Designing a nanobody against UPF0434 protein Rumeso_03761

The starting design is a 116-residue nanobody that sits against a short helix and neighbouring loops of its target, the UPF0434 protein Rumeso_03761 from Alphaproteobacteria.

Target sequence: MTDETATPEPEAADRAPSTPGFDPRMLEALVCPQTHGVLLYDAERQELVSRAAHLAYPIRDGIPIMLASEARALD

Starting design: QLQLVESGGGLVQAGGSLRLSCTASGSTYLMGWFRQGPGKEREFVAVINVDYGIKYYVDSVKGRFTISRDNAKNTLYLQMNSLKSEDTAVYYCAAIQGSRLRFDYWGKGTRVTVSS

Computed backbone of the complex, before any changes:
Amino acid sequence: MTDETATPEPEAADRAPSTPGFDPRMLEALVCPQTHGVLLYDAERQELVSRAAHLAYPIRDGIPIMLASEARALD
Amino acid sequence: QLQLVESGGGLVQAGGSLRLSCTASGSTYLMGWFRQGPGKEREFVAVINVDYGIKYYVDSVKGRFTISRDNAKNTLYLQMNSLKSEDTAVYYCAAIQGSRLRFDYWGKGTRVTVSS
């Protein structure tokens, strides 16, 4: 019985071997589909935030969903 | 349906250079290169945003590989310089087309072998 893993090295379990996972560093290549502006990564909420659109796009199972209908309103 | 066709793989000596090409049959949002070495998991190499030309590379290839795109030809390139034996892999072109940012479209791969 231990506390949370002390060295959470990205183990094979976190990196599903059958999927080419989303790399958060690829966010530098992304733009908001509505404003074409910068997206900010919120790791705690697992969201891509477009401040100009007032939307947070969800990341589900490591896959960003860039649809306004799925996004959380920031107001 | 979007199709991706790679070419340009081959045998090259360590320290050498090779350029991969990938032609897409339709419009894309992101295009990228992945590779899978013998007995290894497929790994990300580089990605480009098609409209804005914004690029991202895995650390192990920065300074050696350059991703680029010719919009008129709808063709993605990977210039690979200073090749190492560790770069030996099947290289896959991949693309994201829709609002779900998952690489759903894959080429069949082109083999790169780097000999010492």
């Amino acid at each position: 019985m231990t506390d949370e893993t002390a060295t959470p090295e990205p183990e094979a379990a976190d990196r599903a071997p059958s999927t080419p996972g989303f790399d958060p560093r690829m966010l530098e290549a992304l733009v908001c589909p509505q404003t074409h502006g910068v997206l900010l990564y919120d790791a705690e909420r697992q969201e891509l935030v477009s401040r100009a659109a007032h939307l947070a796009y969800p990341i589900r199972d490591g896959i960003p969903i860039m649809l306004a209908s799925e996004a959380r309103a920031l107001d | 349906q979007l199709q991706l066709v790679e070419s340009g793989g081959g045998l090259v000596q360590a320290g050498g250079s090779l350029r991969l090409s990938c032609t897409a049959s339709g419009s894309t949002y992101l295009m990228g290169w992945f590779r899978q070495g013998p007995g290894k998991e497929r790994e990300f190499v580089a990605v480009i945003n098609v409209d804005y030309g914004i690029k991202y590379y895995v650390d192990s290839v920065k300074g050696r590989f350059t991703i680029s795109r010719d919009n008129a030809k709808n063709t993605l390139y990977l210039q690979m310089n200073s090749l190492k034996s560790e770069d030996t892999a099947v290289y896959y072109c991949a693309a994201i087309q829709g609002s779900r940012l998952r690489f759903d479209y894959w080429g069949k791969g082109t083999r790169v072998t780097v000999s010492s």

Numbering runs sequentially along each chain rather than by an antibody scheme. Binder F44, V47 and F103 gather around target M26 in the helix, while binder residues 99 to 102 run alongside the target loop from I63 to L67, joined to it by backbone hydrogen bonds. All structures and binding effects here are computer predictions, not measurements. Each round mutates the best binder so far, called the reference.

1. What happens when L30E and Y52F are made together? Binder L30 rests on the target's own L30, and Y52 touches target V31 and H36, hydrogen bonding to the latter. Prediction: The pair is damaging, and no reliable binding pose emerges. A charge at a nonpolar contact or the loss of the tyrosine hydroxyl could be responsible, but the two cannot be separated.

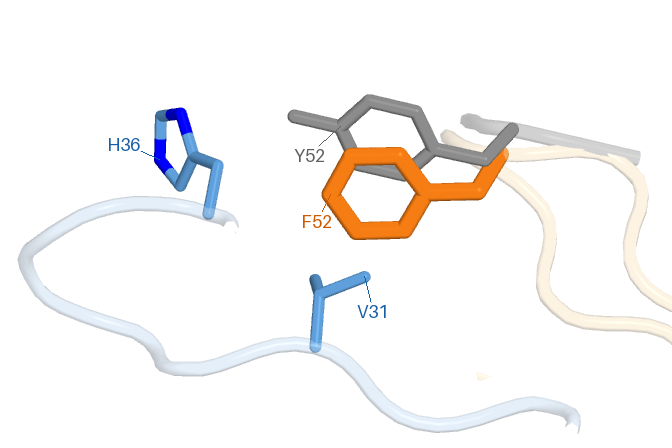
Y52F laid onto the earlier pose near target V31 and H36, with the old side chain gray, the new one orange and target residues blue. These views use one predicted model apiece and draw its polar contacts as dashes; only those that persist from model to model count as bonds in the text.

2. How does L101F fare? L101 lies against target L30, P64 and M66, and its backbone hydrogen bonds to that of P64. Prediction: The modelled interaction gets weaker. The variant cannot be placed with confidence, perhaps because a rigid ring fits this hydrophobic patch less well than branched leucine.

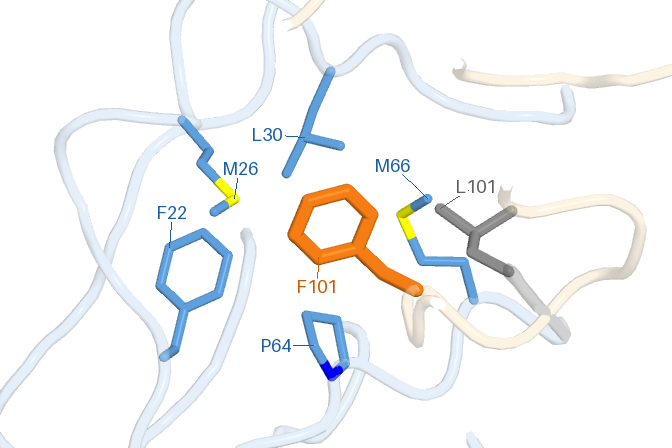
L101F with target F22, M26, L30, P64 and M66.

3. What does V47A do? V47 is one of the side chains around target M26. Prediction: It brings a loss, and the pose becomes uncertain. Trimming valine to alanine probably removes nonpolar surface that helps bury the methionine.

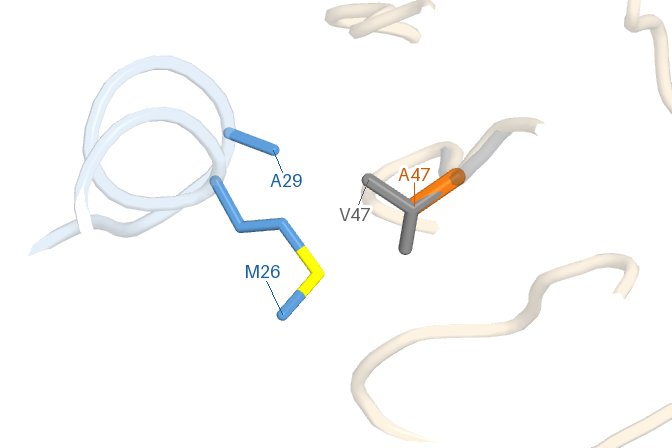
V47A laid onto the earlier pose, beside target M26 and A29.

4. What is the effect of Y56W? Y56 leans on R25 in the target helix. Prediction: The mutation is tolerated, with no clear change, and is not carried forward. The pose shifts, and W56 touches target R25 and E28 while hydrogen bonding to the R25 backbone. These added contacts bring no evident benefit.

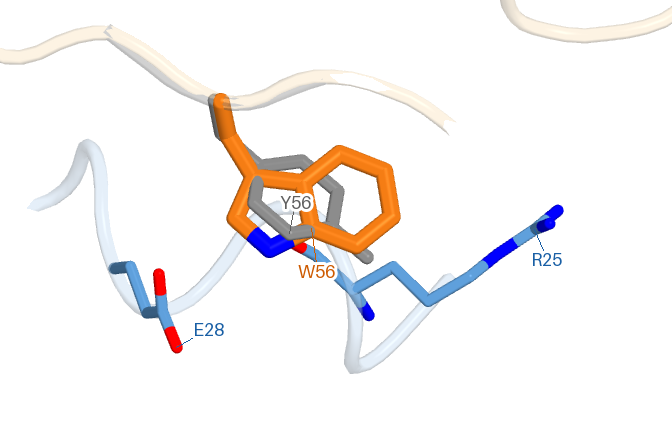
Y56W near target R25 and E28, with the old binder laid onto the new pose.

5. What follows from L101W? It replaces the leucine that meets target L30, P64 and M66. Prediction: The variant is inferior by the score and has no dependable pose. As with phenylalanine, the likely problem is size or shape, which the ring's extra hydrophobic surface does not offset.

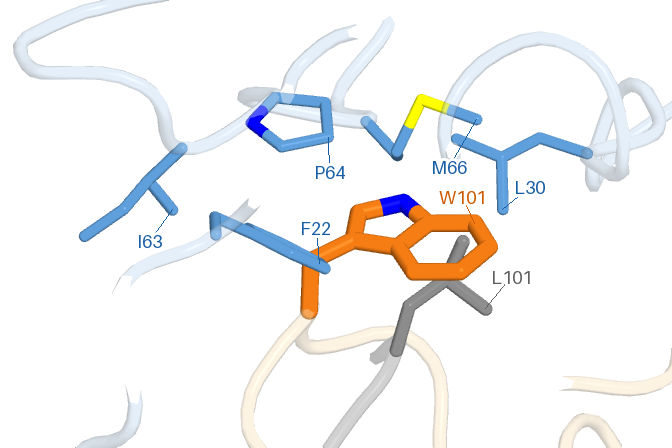
L101W with target F22, L30, I63, P64 and M66.

6. How does L101Y compare with the reference? The same leucine, lying between target L30, P64 and M66, becomes tyrosine. Prediction: This is a loss, and the binder's placement is unclear. All three aromatic replacements fall short, suggesting that the site prefers an aliphatic shape.

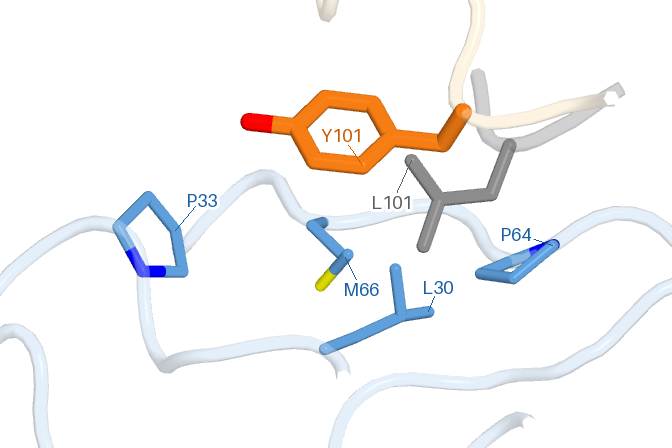
L101Y with target L30, P33, P64 and M66.

7. What comes of pairing Y29V with Y56S? Y29 touches target L30 and hydrogen bonds to the backbone of target V31, while Y56 rests on target R25. Prediction: The pair is advantageous and becomes the reference. In a shifted pose, V29 makes no consistent target contact, and S56 hydrogen bonds to target E28 and the backbone of target R25. Shedding two bulky rings may let the binder settle better against the helix, though neither mutation can be credited alone.

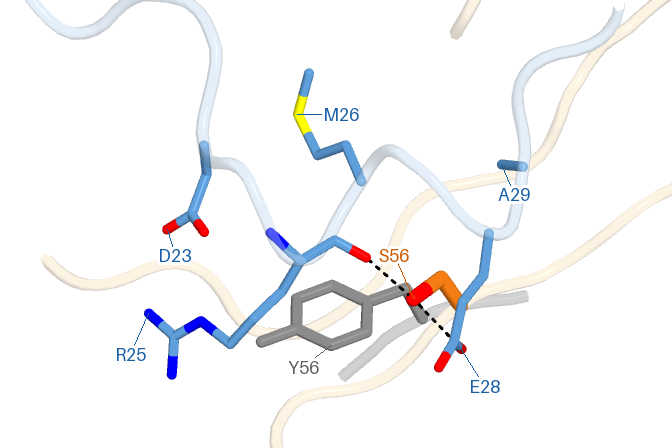
Y56S with target D23, R25, M26, E28 and A29.

8. What does S56I change? S56 hydrogen bonds to the target at E28 and the R25 backbone. Prediction: The modelled interaction weakens. I56 touches target R25, E28 and A29 but makes neither bond. Nonpolar contact seems a poor exchange for serine's hydroxyl at this charged part of the helix.

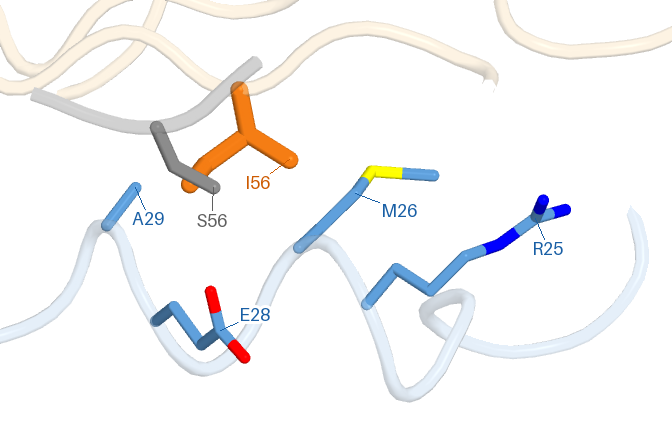
S56I with target R25, M26, E28 and A29.

9. How does the design respond to L101S? The leucine side chain covers target L30, P64 and M66. Prediction: The loss is large, and no convincing pose remains. Serine is small and polar, so it probably leaves this hydrophobic patch unfilled.

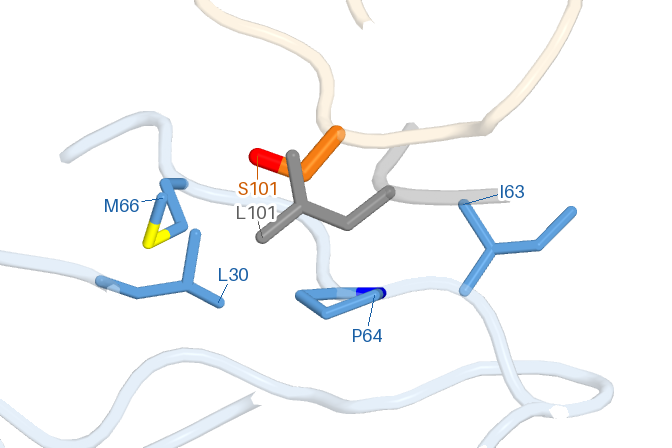
L101S with target L30, I63, P64 and M66.

10. What happens with V47E? The valine sits against target M26. Prediction: The mutation is severely damaging and leaves the pose unresolved. Burying a carboxylate beside methionine is likely to be costly. Together with V47A, this suggests that the position needs both nonpolar character and enough bulk.

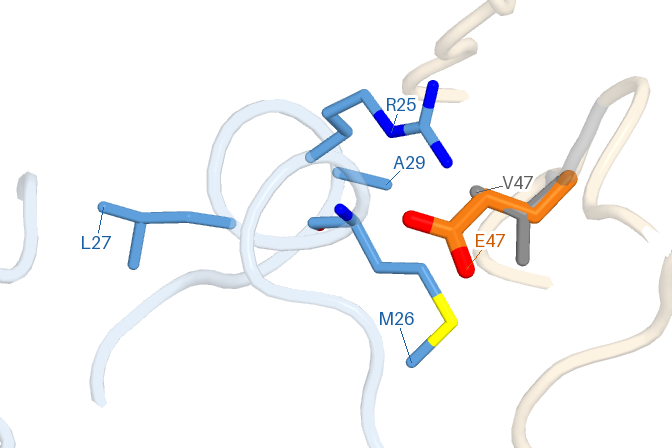
V47E laid onto the earlier pose, near target R25, M26, L27 and A29.

11. Where does S56H lead? Serine's hydrogen bond partners are target E28 and the backbone of target R25. Prediction: The variant is far inferior by the score. Yet H56 keeps both bonds and also presses against both residues, so the contacts do not explain the drop. Size alone is an incomplete answer, since tryptophan and tyrosine fare alike in the starting design.

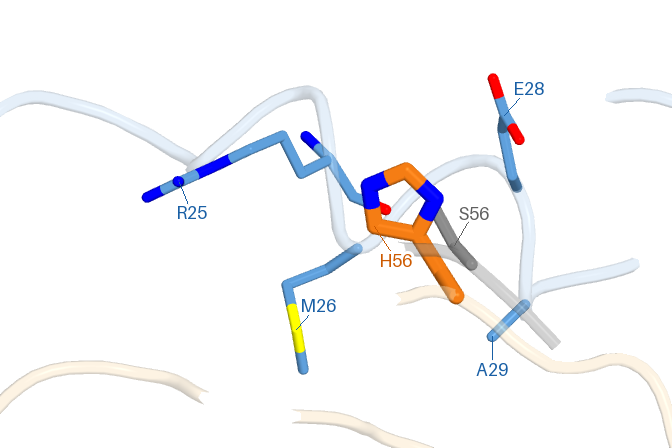
S56H with target R25, M26, E28 and A29.

12. What is the result of S99A? S99 touches target L67 and shares a backbone hydrogen bond with target M66. Prediction: The modelled interaction gets stronger, and S99A joins the reference. A99 keeps the same contacts. Since the bond needs no side chain, a plausible reason is that a methyl group suits the neighbouring leucine better than a hydroxyl does.

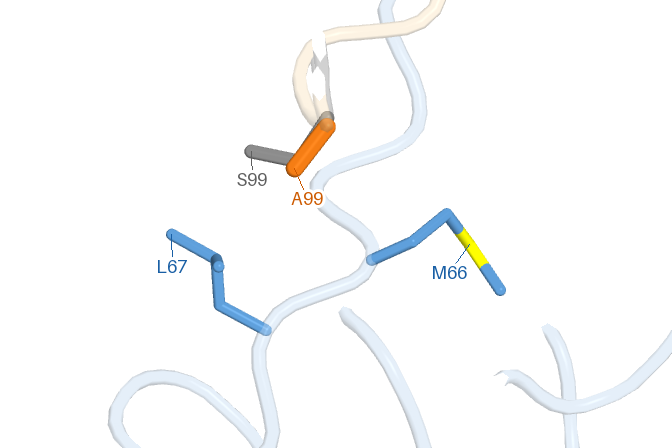
S99A with target M66 and L67.

13. How do S56N and L101V act together? S56 bonds to target E28 and the target R25 backbone, and L101 contacts target L30, P64 and M66. Prediction: The combination gives a loss. N56 retains both bonds and now rests on target R25. V101 keeps target L30 and P64, including the backbone bond, but no longer reaches M66. That shorter reach may matter, although asparagine could also contribute.

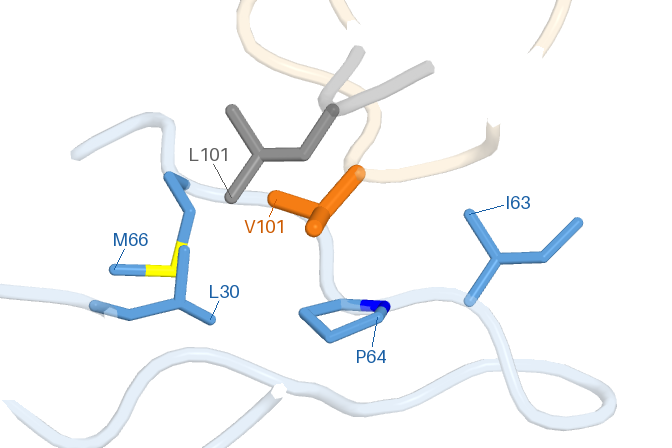
L101V with target L30, I63, P64 and M66.

14. What about R102I? R102 lies against I63 in the target loop. Prediction: The mutation is damaging. I102 still touches target I63, but the pose shifts. The contacts offer no clear cause, though arginine's long, flexible chain may fit here more easily than a branched one.

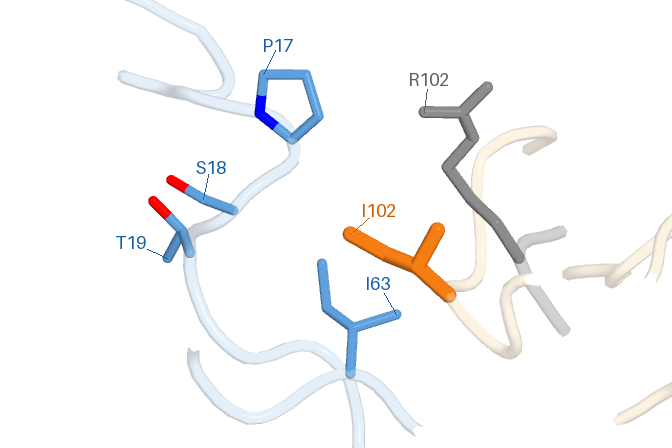
R102I with target P17, S18, T19 and I63.

15. What do S56Y and L101K do in combination? S56 hydrogen bonds to the target helix, and L101 covers target L30, P64 and M66. Prediction: The modelled interaction gets much weaker, with no trustworthy pose. Lysine brings a charge to a hydrophobic patch and tyrosine reverses part of round 7, so either or both could be at fault.

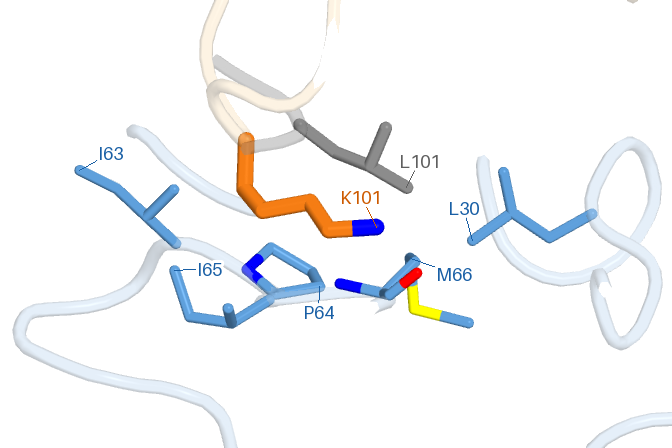
L101K laid onto the earlier pose, near target L30, I63, P64, I65 and M66.

16. How does L30S fare alongside A99I? Binder L30 touches target L30, while A99 meets target L67 and bonds to the backbone of target M66. Prediction: A large loss follows, and the arrangement of the complex is in doubt. Serine may give up a hydrophobic contact, and isoleucine may crowd the paired backbones. Their separate shares are unknown.

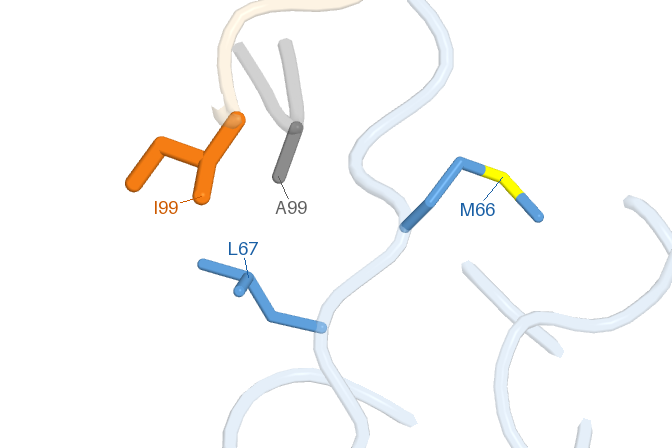
A99I laid onto the earlier pose, beside target M66 and L67.

17. What is the effect of N49M? N49 touches target A29 and hydrogen bonds to its backbone. Prediction: The mutation is tolerated but neutral, so the reference keeps N49. M49 lies against target A29, L30 and V31. Elsewhere, binder F34 gains contact with target M26, and binder F44 with target D23. The added packing may roughly repay the lost hydrogen bond.

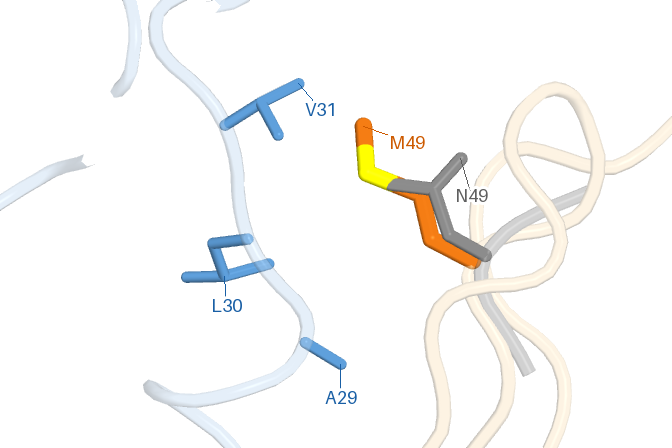
N49M with target A29, L30 and V31.

18. What does I54L do? I54 rests on A29 in the target helix. Prediction: It yields a gain and is carried into the reference. L54 touches the same alanine, while binder S56 loses its hydrogen bond to target E28. The contacts do not account for the improvement, though leucine's different branching may sit more comfortably on the helix.

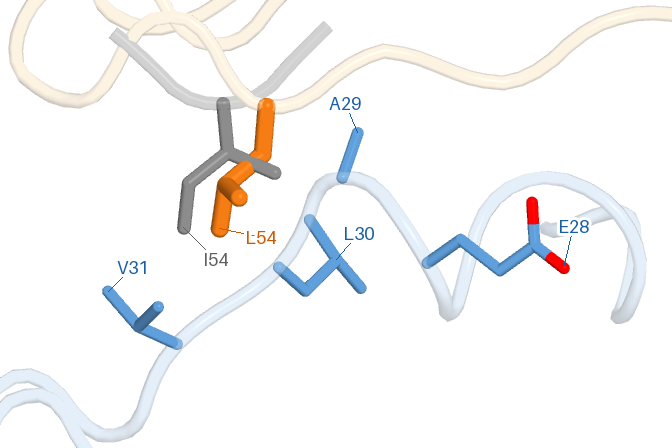
I54L with target E28, A29, L30 and V31.

The best design overall carries Y29V, I54L, Y56S and S99A. It is far superior to the start by the score, and its interface is predicted with confidence.

Final design: QLQLVESGGGLVQAGGSLRLSCTASGSTVLMGWFRQGPGKEREFVAVINVDYGLKSYVDSVKGRFTISRDNAKNTLYLQMNSLKSEDTAVYYCAAIQGARLRFDYWGKGTRVTVSS

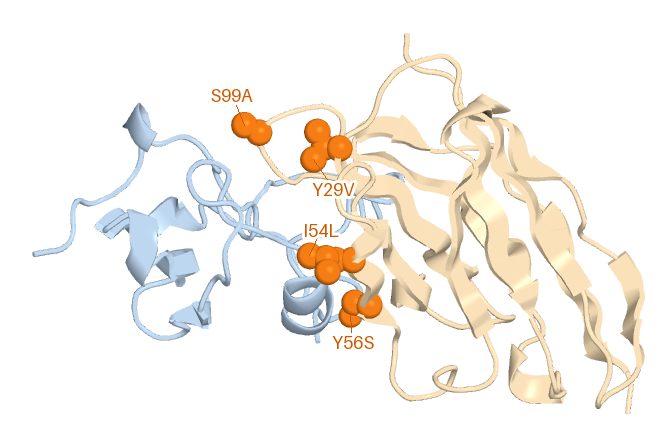
The whole final complex, with the target pale blue, the binder pale orange and side chains that differ from the start as orange spheres.

What does this target want from a binder? The predictions favor closely fitted nonpolar side chains at two sites. Target L30, P64 and M66 are best served by leucine at binder position 101: aromatic rings lose ground, serine loses a great deal, and pairs containing valine or lysine also fall behind. Target M26 is surrounded by binder F44, V47 and F103, and position 47 favors valine over alanine and especially over glutamate. Binder L30 and Y52 seem worth keeping, although they are changed only in pairs.

Along the target loop, the models favor backbone hydrogen bonds from binder positions 99 and 101 to target M66 and P64, with alanine at 99 and arginine rather than isoleucine at 102. Along the helix, they favor leucine at binder position 54 and serine at 56, whose bond to the target R25 backbone persists in the final design. Binder position 49 accepts asparagine or methionine, and position 29 need not touch the target when serine occupies 56.

The predictions argue against putting charged or small polar residues into the hydrophobic sites, enlarging binder L101 to a ring, or replacing binder S56 with isoleucine or histidine. They favor modest adjustments of shape around these anchors, and extra contacts alone do not ensure stronger predicted binding.